Client: What surface does my minibinder cover on its target, a virion structural protein?

Target sequence: MAKTLEELFVDMINEVNPDLGLTLADVTFGAPSEYTPTDSGDTRNTSLTLTAKADSERFTGSKAYHYFRFNFTHPNGADTPTLTTSDLPSLWEDDAQALSVINLMLPNYKLSSSEITVTRVVVDDKNTDIRITINPNHLKWHGVFVTRVVNEGKINLQWRNAELGGFS

Starting binder: GSSEFEKRILKKLVKIYKEYLAYEEKKIKTTKDERKRRAASINYKYYRAIYRNLKRLLAEYEQ

Predicted structure:
Amino acid sequence: MAKTLEELFVDMINEVNPDLGLTLADVTFGAPSEYTPTDSGDTRNTSLTLTAKADSERFTGSKAYHYFRFNFTHPNGADTPTLTTSDLPSLWEDDAQALSVINLMLPNYKLSSSEITVTRVVVDDKNTDIRITINPNHLKWHGVFVTRVVNEGKINLQWRNAELGGFS
Amino acid sequence: GSSEFEKRILKKLVKIYKEYLAYEEKKIKTTKDERKRRAASINYKYYRAIYRNLKRLLAEYEQ
Repeated sequence: MAKTLEELFVDMINEVNPDLGLTLADVTFGAPSEYTPTDSGDTRNTSLTLTAKADSERFTGSKAYHYFRFNFTHPNGADTPTLTTSDLPSLWEDDAQALSVINLMLPNYKLSSSEITVTRVVVDDKNTDIRITINPNHLKWHGVFVTRVVNEGKINLQWRNAELGGFS
Repeated sequence: GSSEFEKRILKKLVKIYKEYLAYEEKKIKTTKDERKRRAASINYKYYRAIYRNLKRLLAEYEQ
């Protein structure tokens, strides 16, 4: 059975603290936030505080842990689309279809609808931006994936099946 | 259907992430600032994983 992101996070803590023996049951998770390390060679960008539960038999206190979250946002900012397409604009009205695009990119972990928010921003009469925002509290992934859907008012024949049944 | 749609989207994403890889590779080779160069290296690693996954999926559609 695959481990949860929270279980994997505790594993990472134990990897750098040999013999600690921390378990998921010992802690509560705070919310990830931005972190800028003082060492210029350190690329960790996320701080997450774990707090020992009051009923833990072995642990007390709180600790901020530092790690890297990959940001899917276009390098030029959240208003810049990563993907621009005129392929089947009506299909992009389906939130599940829009999410499937993000999931094509993810090699090891697929996002569920509960881990993202889909919003649509009408840019002009032909352009709508579909913004998939990863939950800011997501432990592994971060950012906004923007697809600009161009509605040209025409159907591109390349999108359609070429395999005809034949004349009768 | 959705198969042709996914295939076309995969082709676009492969091209996009190939371009992202080239961009980060250039930054790794030319950037003097250690923090920026190391950030570019990490981005390259993630873009490469994404790119390889997209290429694998596209190959499955083209069989």

Consultant: It covers a hydrophobic stretch around the target's Trp92, Val101, Leu104 and Met105, a neighboring strand, and loops carrying Phe68, Phe70 and Pro37 through Thr43. The binder's first helix lies against the strand and the hydrophobic stretch, while its second runs from the loops back to Leu104. All structures and binding effects here are computed, and none has been tested experimentally.

Client: Each round modifies the best design so far, the incumbent. What happens with F5I and I9Y?

Consultant: They are predicted to destabilize the complex severely. Binder Phe5 originally rests against the target's Asp87, Leu88, Trp92 and Gln97, and binder Ile9 against target Val101. The variant has no reliable placement, so its contacts cannot explain the loss.

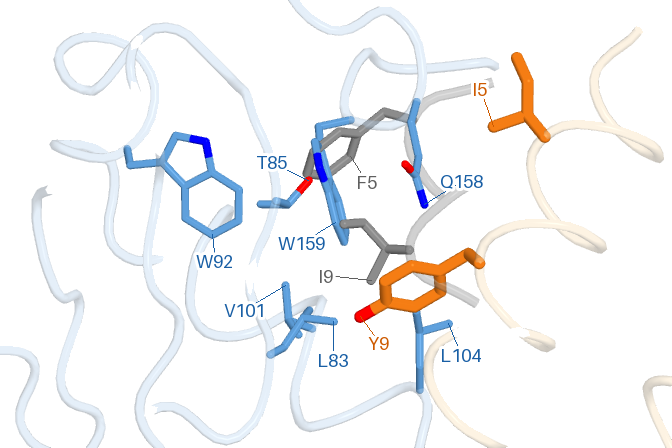
F5I and I9Y near target Trp92, Val101 and Trp159, with old side chains gray, new ones orange and target residues blue. Each close-up shows one of several predicted models, with close polar atoms joined by dashes; some don't hold up in repeat predictions, and the text doesn't count them.

Client: What about A39V with I42V?

Consultant: This pair is predicted to stabilize the complex and gives a new incumbent. In the second helix, Ala39 only grazes target Thr43, whereas Val39 sits against it. Binder Val42 keeps isoleucine's contacts with target Thr43 and Phe68. Better packing around the threonine is plausible, though neither change is isolated.

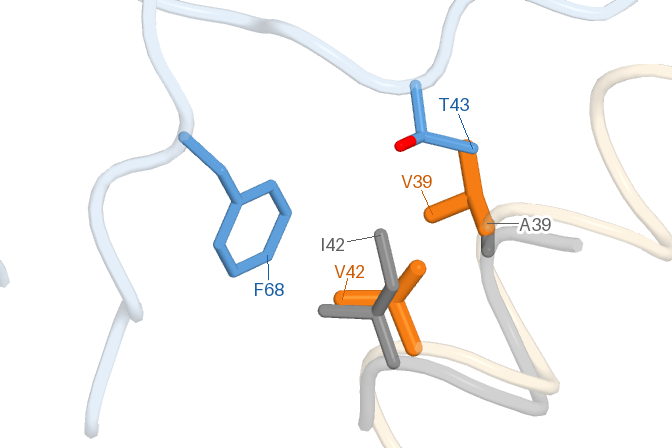
A39V and I42V beside target Thr43 and Phe68.

Client: And E4Y with E34D?

Consultant: Strong destabilization is predicted, with no dependable binding pose. Binder Glu4 has no lasting target contact, while binder Glu34 hydrogen-bonds to target Ser40. The shorter aspartate might not reach that partner, but the tyrosine could also be responsible.

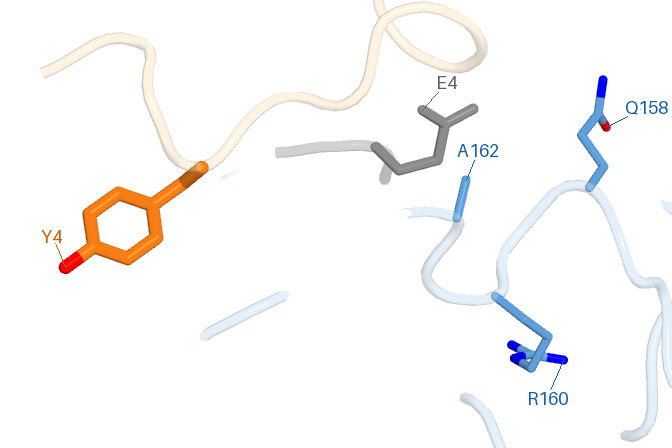
E4Y overlaid on the earlier pose, near target Gln158, Arg160 and Ala162.

Client: How do V42S and L54Y fare?

Consultant: They are predicted to destabilize the complex greatly. Binder Val42 normally meets target Thr43 and Phe68, and binder Leu54 meets target Leu104 and Met105. The new arrangement is uncertain, but serine offers less hydrophobic surface and tyrosine may crowd a site suited to leucine.

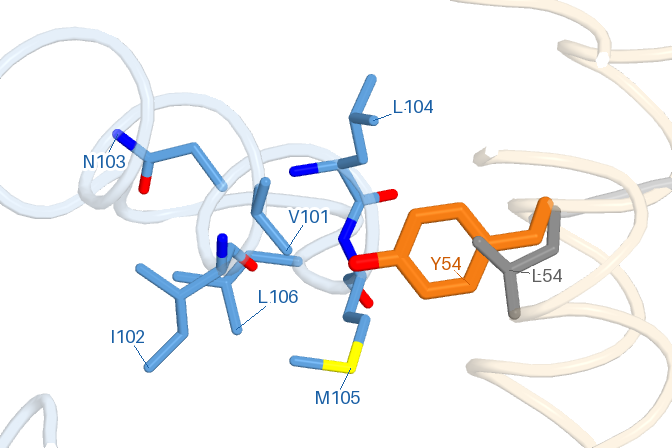
L54Y overlaid on the earlier pose, near target Val101, Leu104 and Met105.

Client: What do R35Q and V39A do?

Consultant: The complex is predicted to become much less stable. Binder Arg35 contacts target Pro37 and Ser40 and hydrogen-bonds to the Asp42 backbone, whereas glutamine merely brushes them. Binder Ala39 loosens the contact with target Thr43, and binder Glu34 loses its hydrogen bond. The hold on this loop appears to slacken.

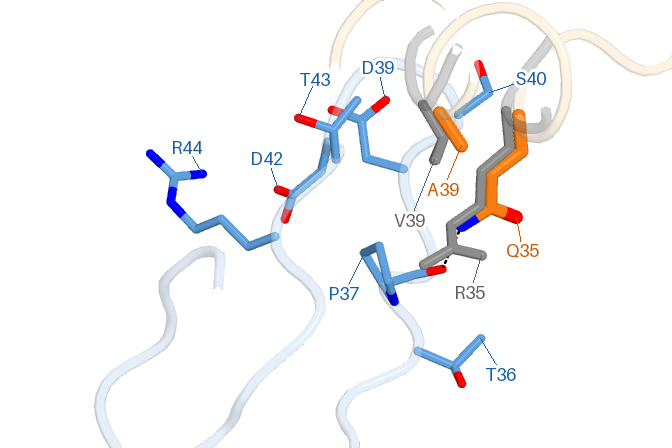
R35Q and V39A beside target Pro37, Ser40, Asp42 and Thr43.

Client: Suppose the changes are R8L and I9L?

Consultant: Predicted stability is about the same, so the incumbent stays. Binder Leu8 retains arginine's contact with target Trp159 and adds Gln158. Binder Leu9 keeps target Val101 while trading Leu83 for Leu104 and Trp159. Packing seems to be redistributed without net benefit.

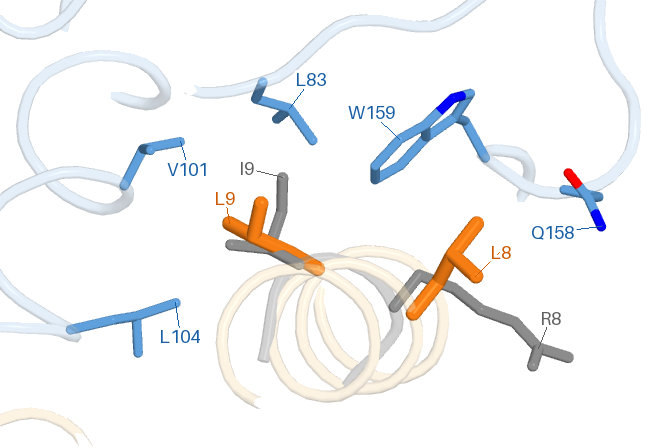
R8L and I9L among target Leu83, Val101, Leu104, Gln158 and Trp159.

Client: And R8S with R38Y?

Consultant: That round is predicted to destabilize the complex sharply. The incumbent's Arg8 leans on target Trp159, and its Arg38 on target Gly41. With the variant's position unresolved, the contacts do not reveal which replacement matters.

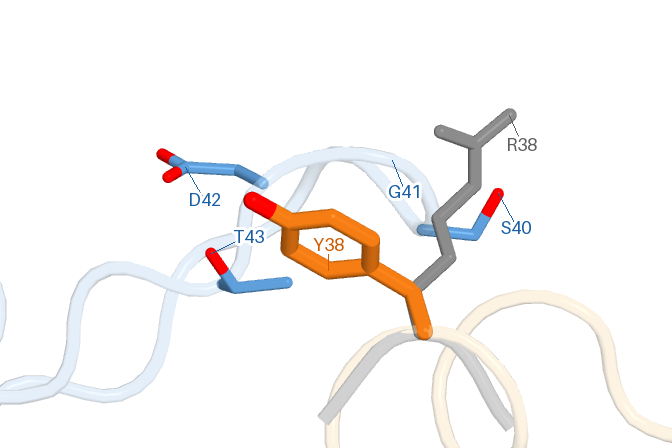
R38Y overlaid on the earlier pose, near target Ser40, Gly41 and Asp42.

Client: What follows from F5N and N53V?

Consultant: A large predicted loss of stability, and no trustworthy pose. Binder position 5 gives up the ring that meets target Trp92 and Gln97. Binder Asn53 touches target Pro107 and hydrogen-bonds to the Leu104 backbone, a bond valine's side chain cannot make. Either loss could contribute.

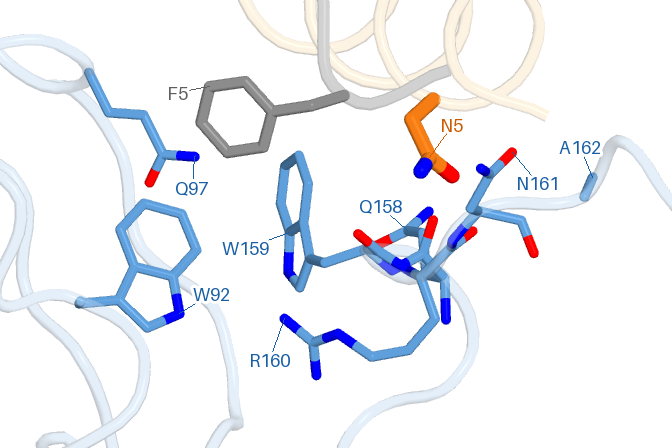
F5N overlaid on the earlier pose, near target Trp92, Gln97 and Trp159.

Client: How about Y17M and N43Y?

Consultant: Together they are predicted to stabilize the complex, and both carry forward. Binder Met17 preserves tyrosine's contact with target Met105. Binder Asn43 scarcely reaches target Phe68 and Phe70, but tyrosine lies against both and hydrogen-bonds to the target's Asn71 backbone. Aromatic packing is a likely contributor, although methionine may help too.

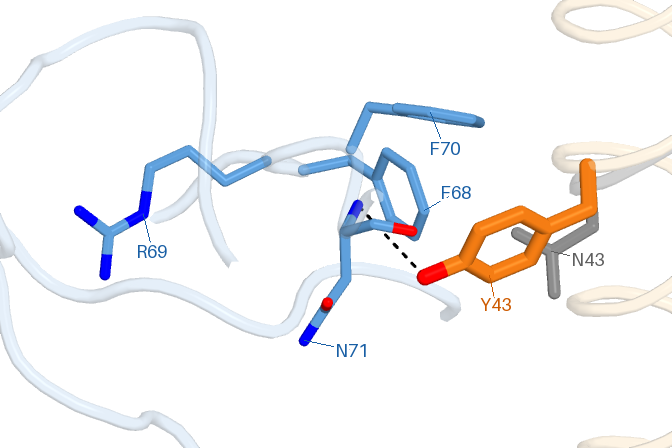
N43Y beside target Phe68, Phe70 and Asn71.

Client: What is expected for F5R with K12N?

Consultant: Essentially unchanged predicted stability, so neither is kept. Binder Arg5 still contacts target Trp92 and Gln97, exchanges Leu88 for Trp159, and forms a salt bridge with Asp87. Binder Asn12 keeps target Leu83 but loses Thr85. The gains and losses may cancel.

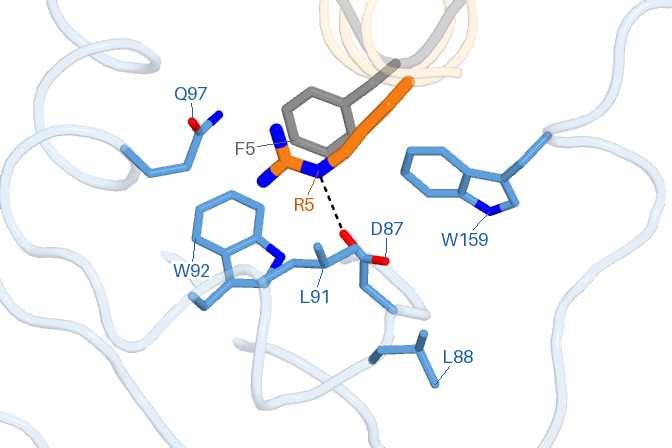
F5R among target Asp87, Trp92, Gln97 and Trp159.

Client: And F5R paired with Y46M?

Consultant: This combination is predicted to destabilize the complex heavily. Here binder Arg5 leaves phenylalanine's site around target Trp92 for Gln158 and Trp159. Binder Met46 retains tyrosine's partners, target Phe68 and Phe70, but contacts elsewhere with target Val101, Leu104 and Met105 disappear, suggesting wider loosening.

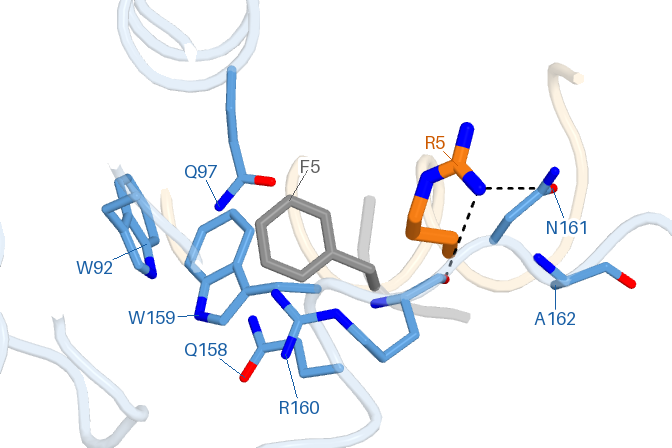
F5R near target Trp92, Gln158 and Trp159.

Client: What about I9F with N53V?

Consultant: Predicted stability falls steeply, and the binder cannot be placed with confidence. Its Ile9 ordinarily fits against target Trp92 and Val101, where phenylalanine may be too bulky. Valine again removes the side chain bonding to target Leu104, but its own effect remains unseparated.

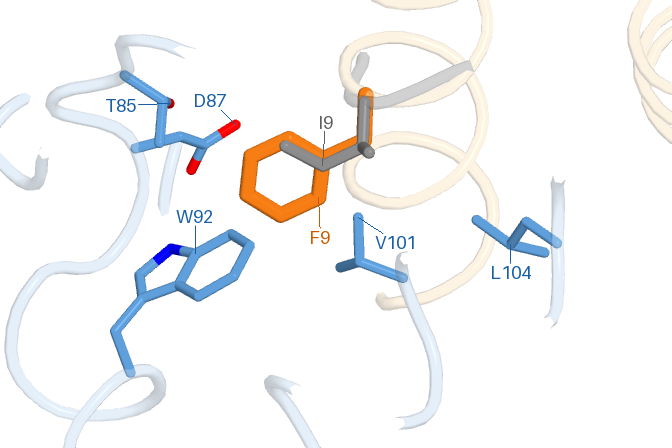
I9F overlaid on the earlier pose, near target Trp92, Val101 and Leu104.

Client: How does F5R do alongside I16L?

Consultant: The pair is predicted to be strongly destabilizing. Binder Arg5 contacts only target Trp159, abandoning the Trp92 site. Binder Leu16 keeps target Thr82 but loses isoleucine's contact with Leu83. Across its pairings, arginine seems tolerable when it occupies phenylalanine's site, which it does inconsistently.

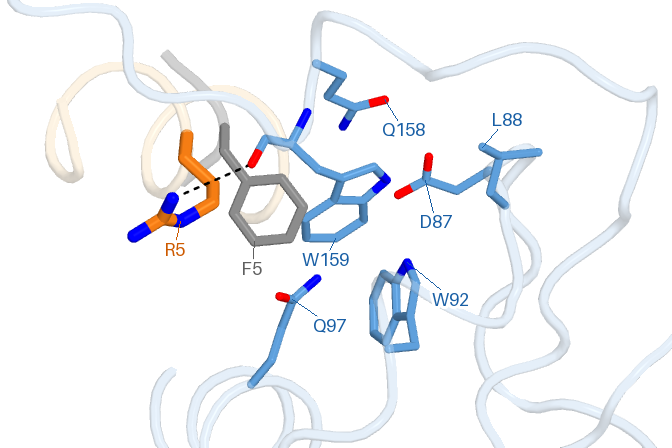
F5R near target Asp87, Trp92 and Trp159.

Client: And R8N with N53M?

Consultant: They are predicted to leave the complex far less stable. Binder Asn8 loses arginine's salt bridge to target Asp87 and its contact with Trp159. Binder Met53 touches target Met105 and Pro107 but lacks the hydrogen bond to Leu104. Binder Phe5 also leaves target Trp92 and Gln97, so those polar links may help align the helices.

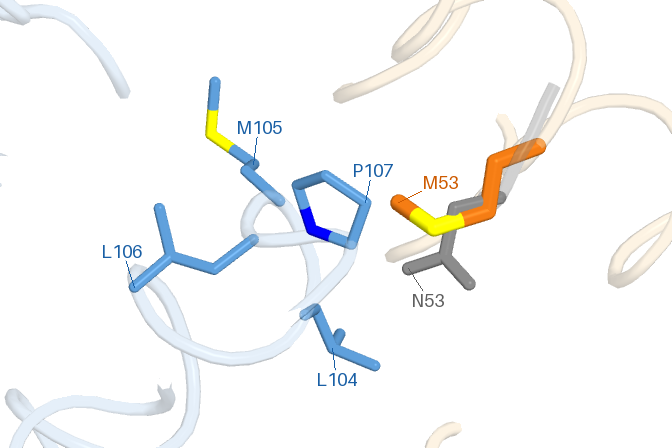
N53M beside target Leu104, Met105 and Pro107.

Client: What happens with Y20N and N53H?

Consultant: These changes are predicted to stabilize the complex and join the incumbent. Binder His53 keeps the backbone hydrogen bond to target Leu104 and the Pro107 contact, while adding Met105. Binder Asn20 settles against target Pro75, which tyrosine only skims. Histidine may usefully combine bonding with packing, but the credit belongs to the pair.

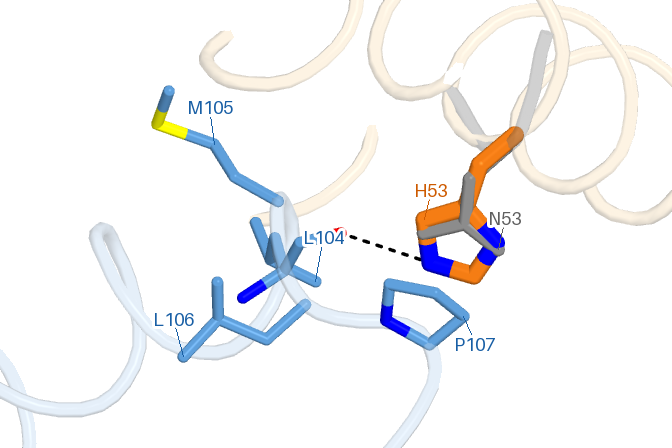
N53H beside target Leu104, Met105 and Pro107.

Client: What about R38Y and I50W?

Consultant: Stability is predicted to hold roughly level, and the incumbent remains. Binder Tyr38 meets target Gly41 as arginine does. Binder Trp50 extends beyond isoleucine's partner, target Met105, to Phe70, Phe72, Leu106, Pro107 and Trp141. Contacts lost by binder Met17, Arg35 and Tyr47 may offset that wider reach.

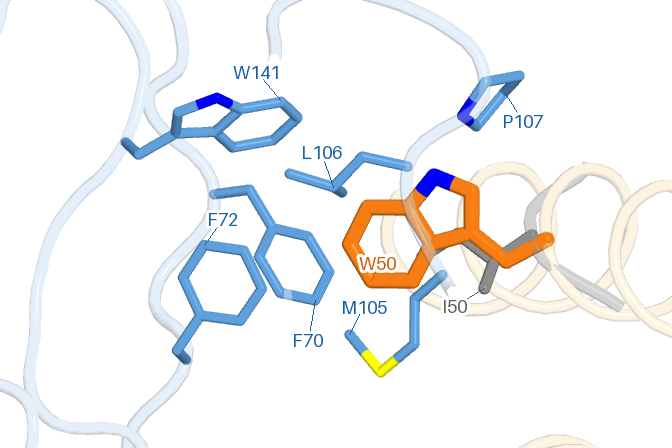
I50W among target Phe70, Phe72, Met105, Pro107 and Trp141.

Client: And R35Y with Y47M?

Consultant: The prediction is a major destabilization. Binder Tyr35 still touches target Ser40 but loses Pro37 and the backbone hydrogen bonds to Ser40, Asp42 and Arg44. Binder Met47 keeps target Phe70 and His74 as neighbors without tyrosine's bond to the His74 backbone. Packing alone apparently cannot replace these bonds.

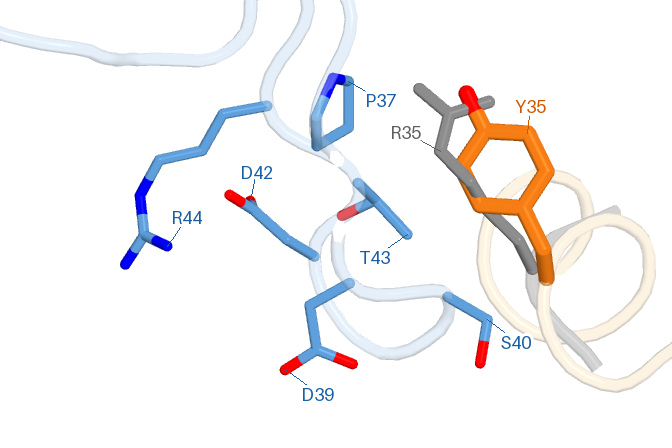
R35Y beside target Pro37, Ser40, Asp42 and Arg44.

Client: Which design comes out best overall?

Consultant: The one carrying Y17M, Y20N, A39V, I42V, N43Y and N53H. Its interface is modeled confidently, and its complex is predicted to be far more stable than the starting one.

Final binder: GSSEFEKRILKKLVKIMKENLAYEEKKIKTTKDERKRRVASVYYKYYRAIYRHLKRLLAEYEQ

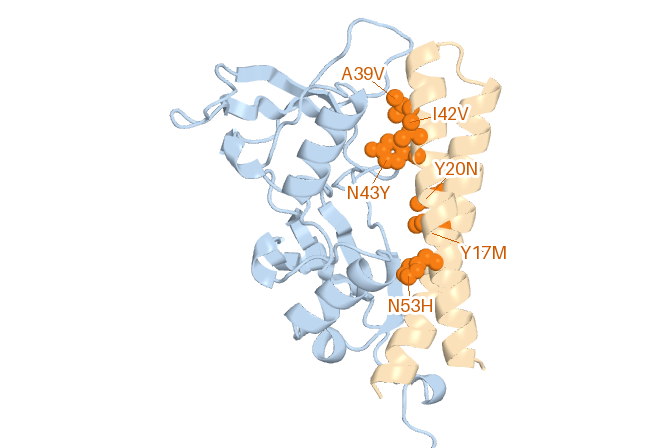
The whole final complex, with the target pale blue, the binder pale orange and side chains that differ from the start as orange spheres.

Client: So what does this target want from a binder?

Consultant: Because the changes come in pairs, individual preferences are inferences. On the first helix, the predictions favor Phe5 and a medium-sized aliphatic residue at position 9 against the target's Trp92 and Val101 patch. Binder Arg8 can pair with target Asp87, though leucine is tolerated there alongside I9L.

On the second helix, they favor Arg35 bonding to the target's loop backbone, valines at 39 and 42 around target Thr43, and tyrosines at 43, 46 and 47 over the target's Phe68 and Phe70 patch. Binder position 53 suits a hydrogen-bonding side chain such as histidine, with nearby leucines covering target Leu104 and Met105.

The predictions argue against aromatics at binder positions 9 and 54, small polar residues at 5, 8 and 42, and replacements that sacrifice hydrogen bonds to the target's backbone at 35, 47 or 53.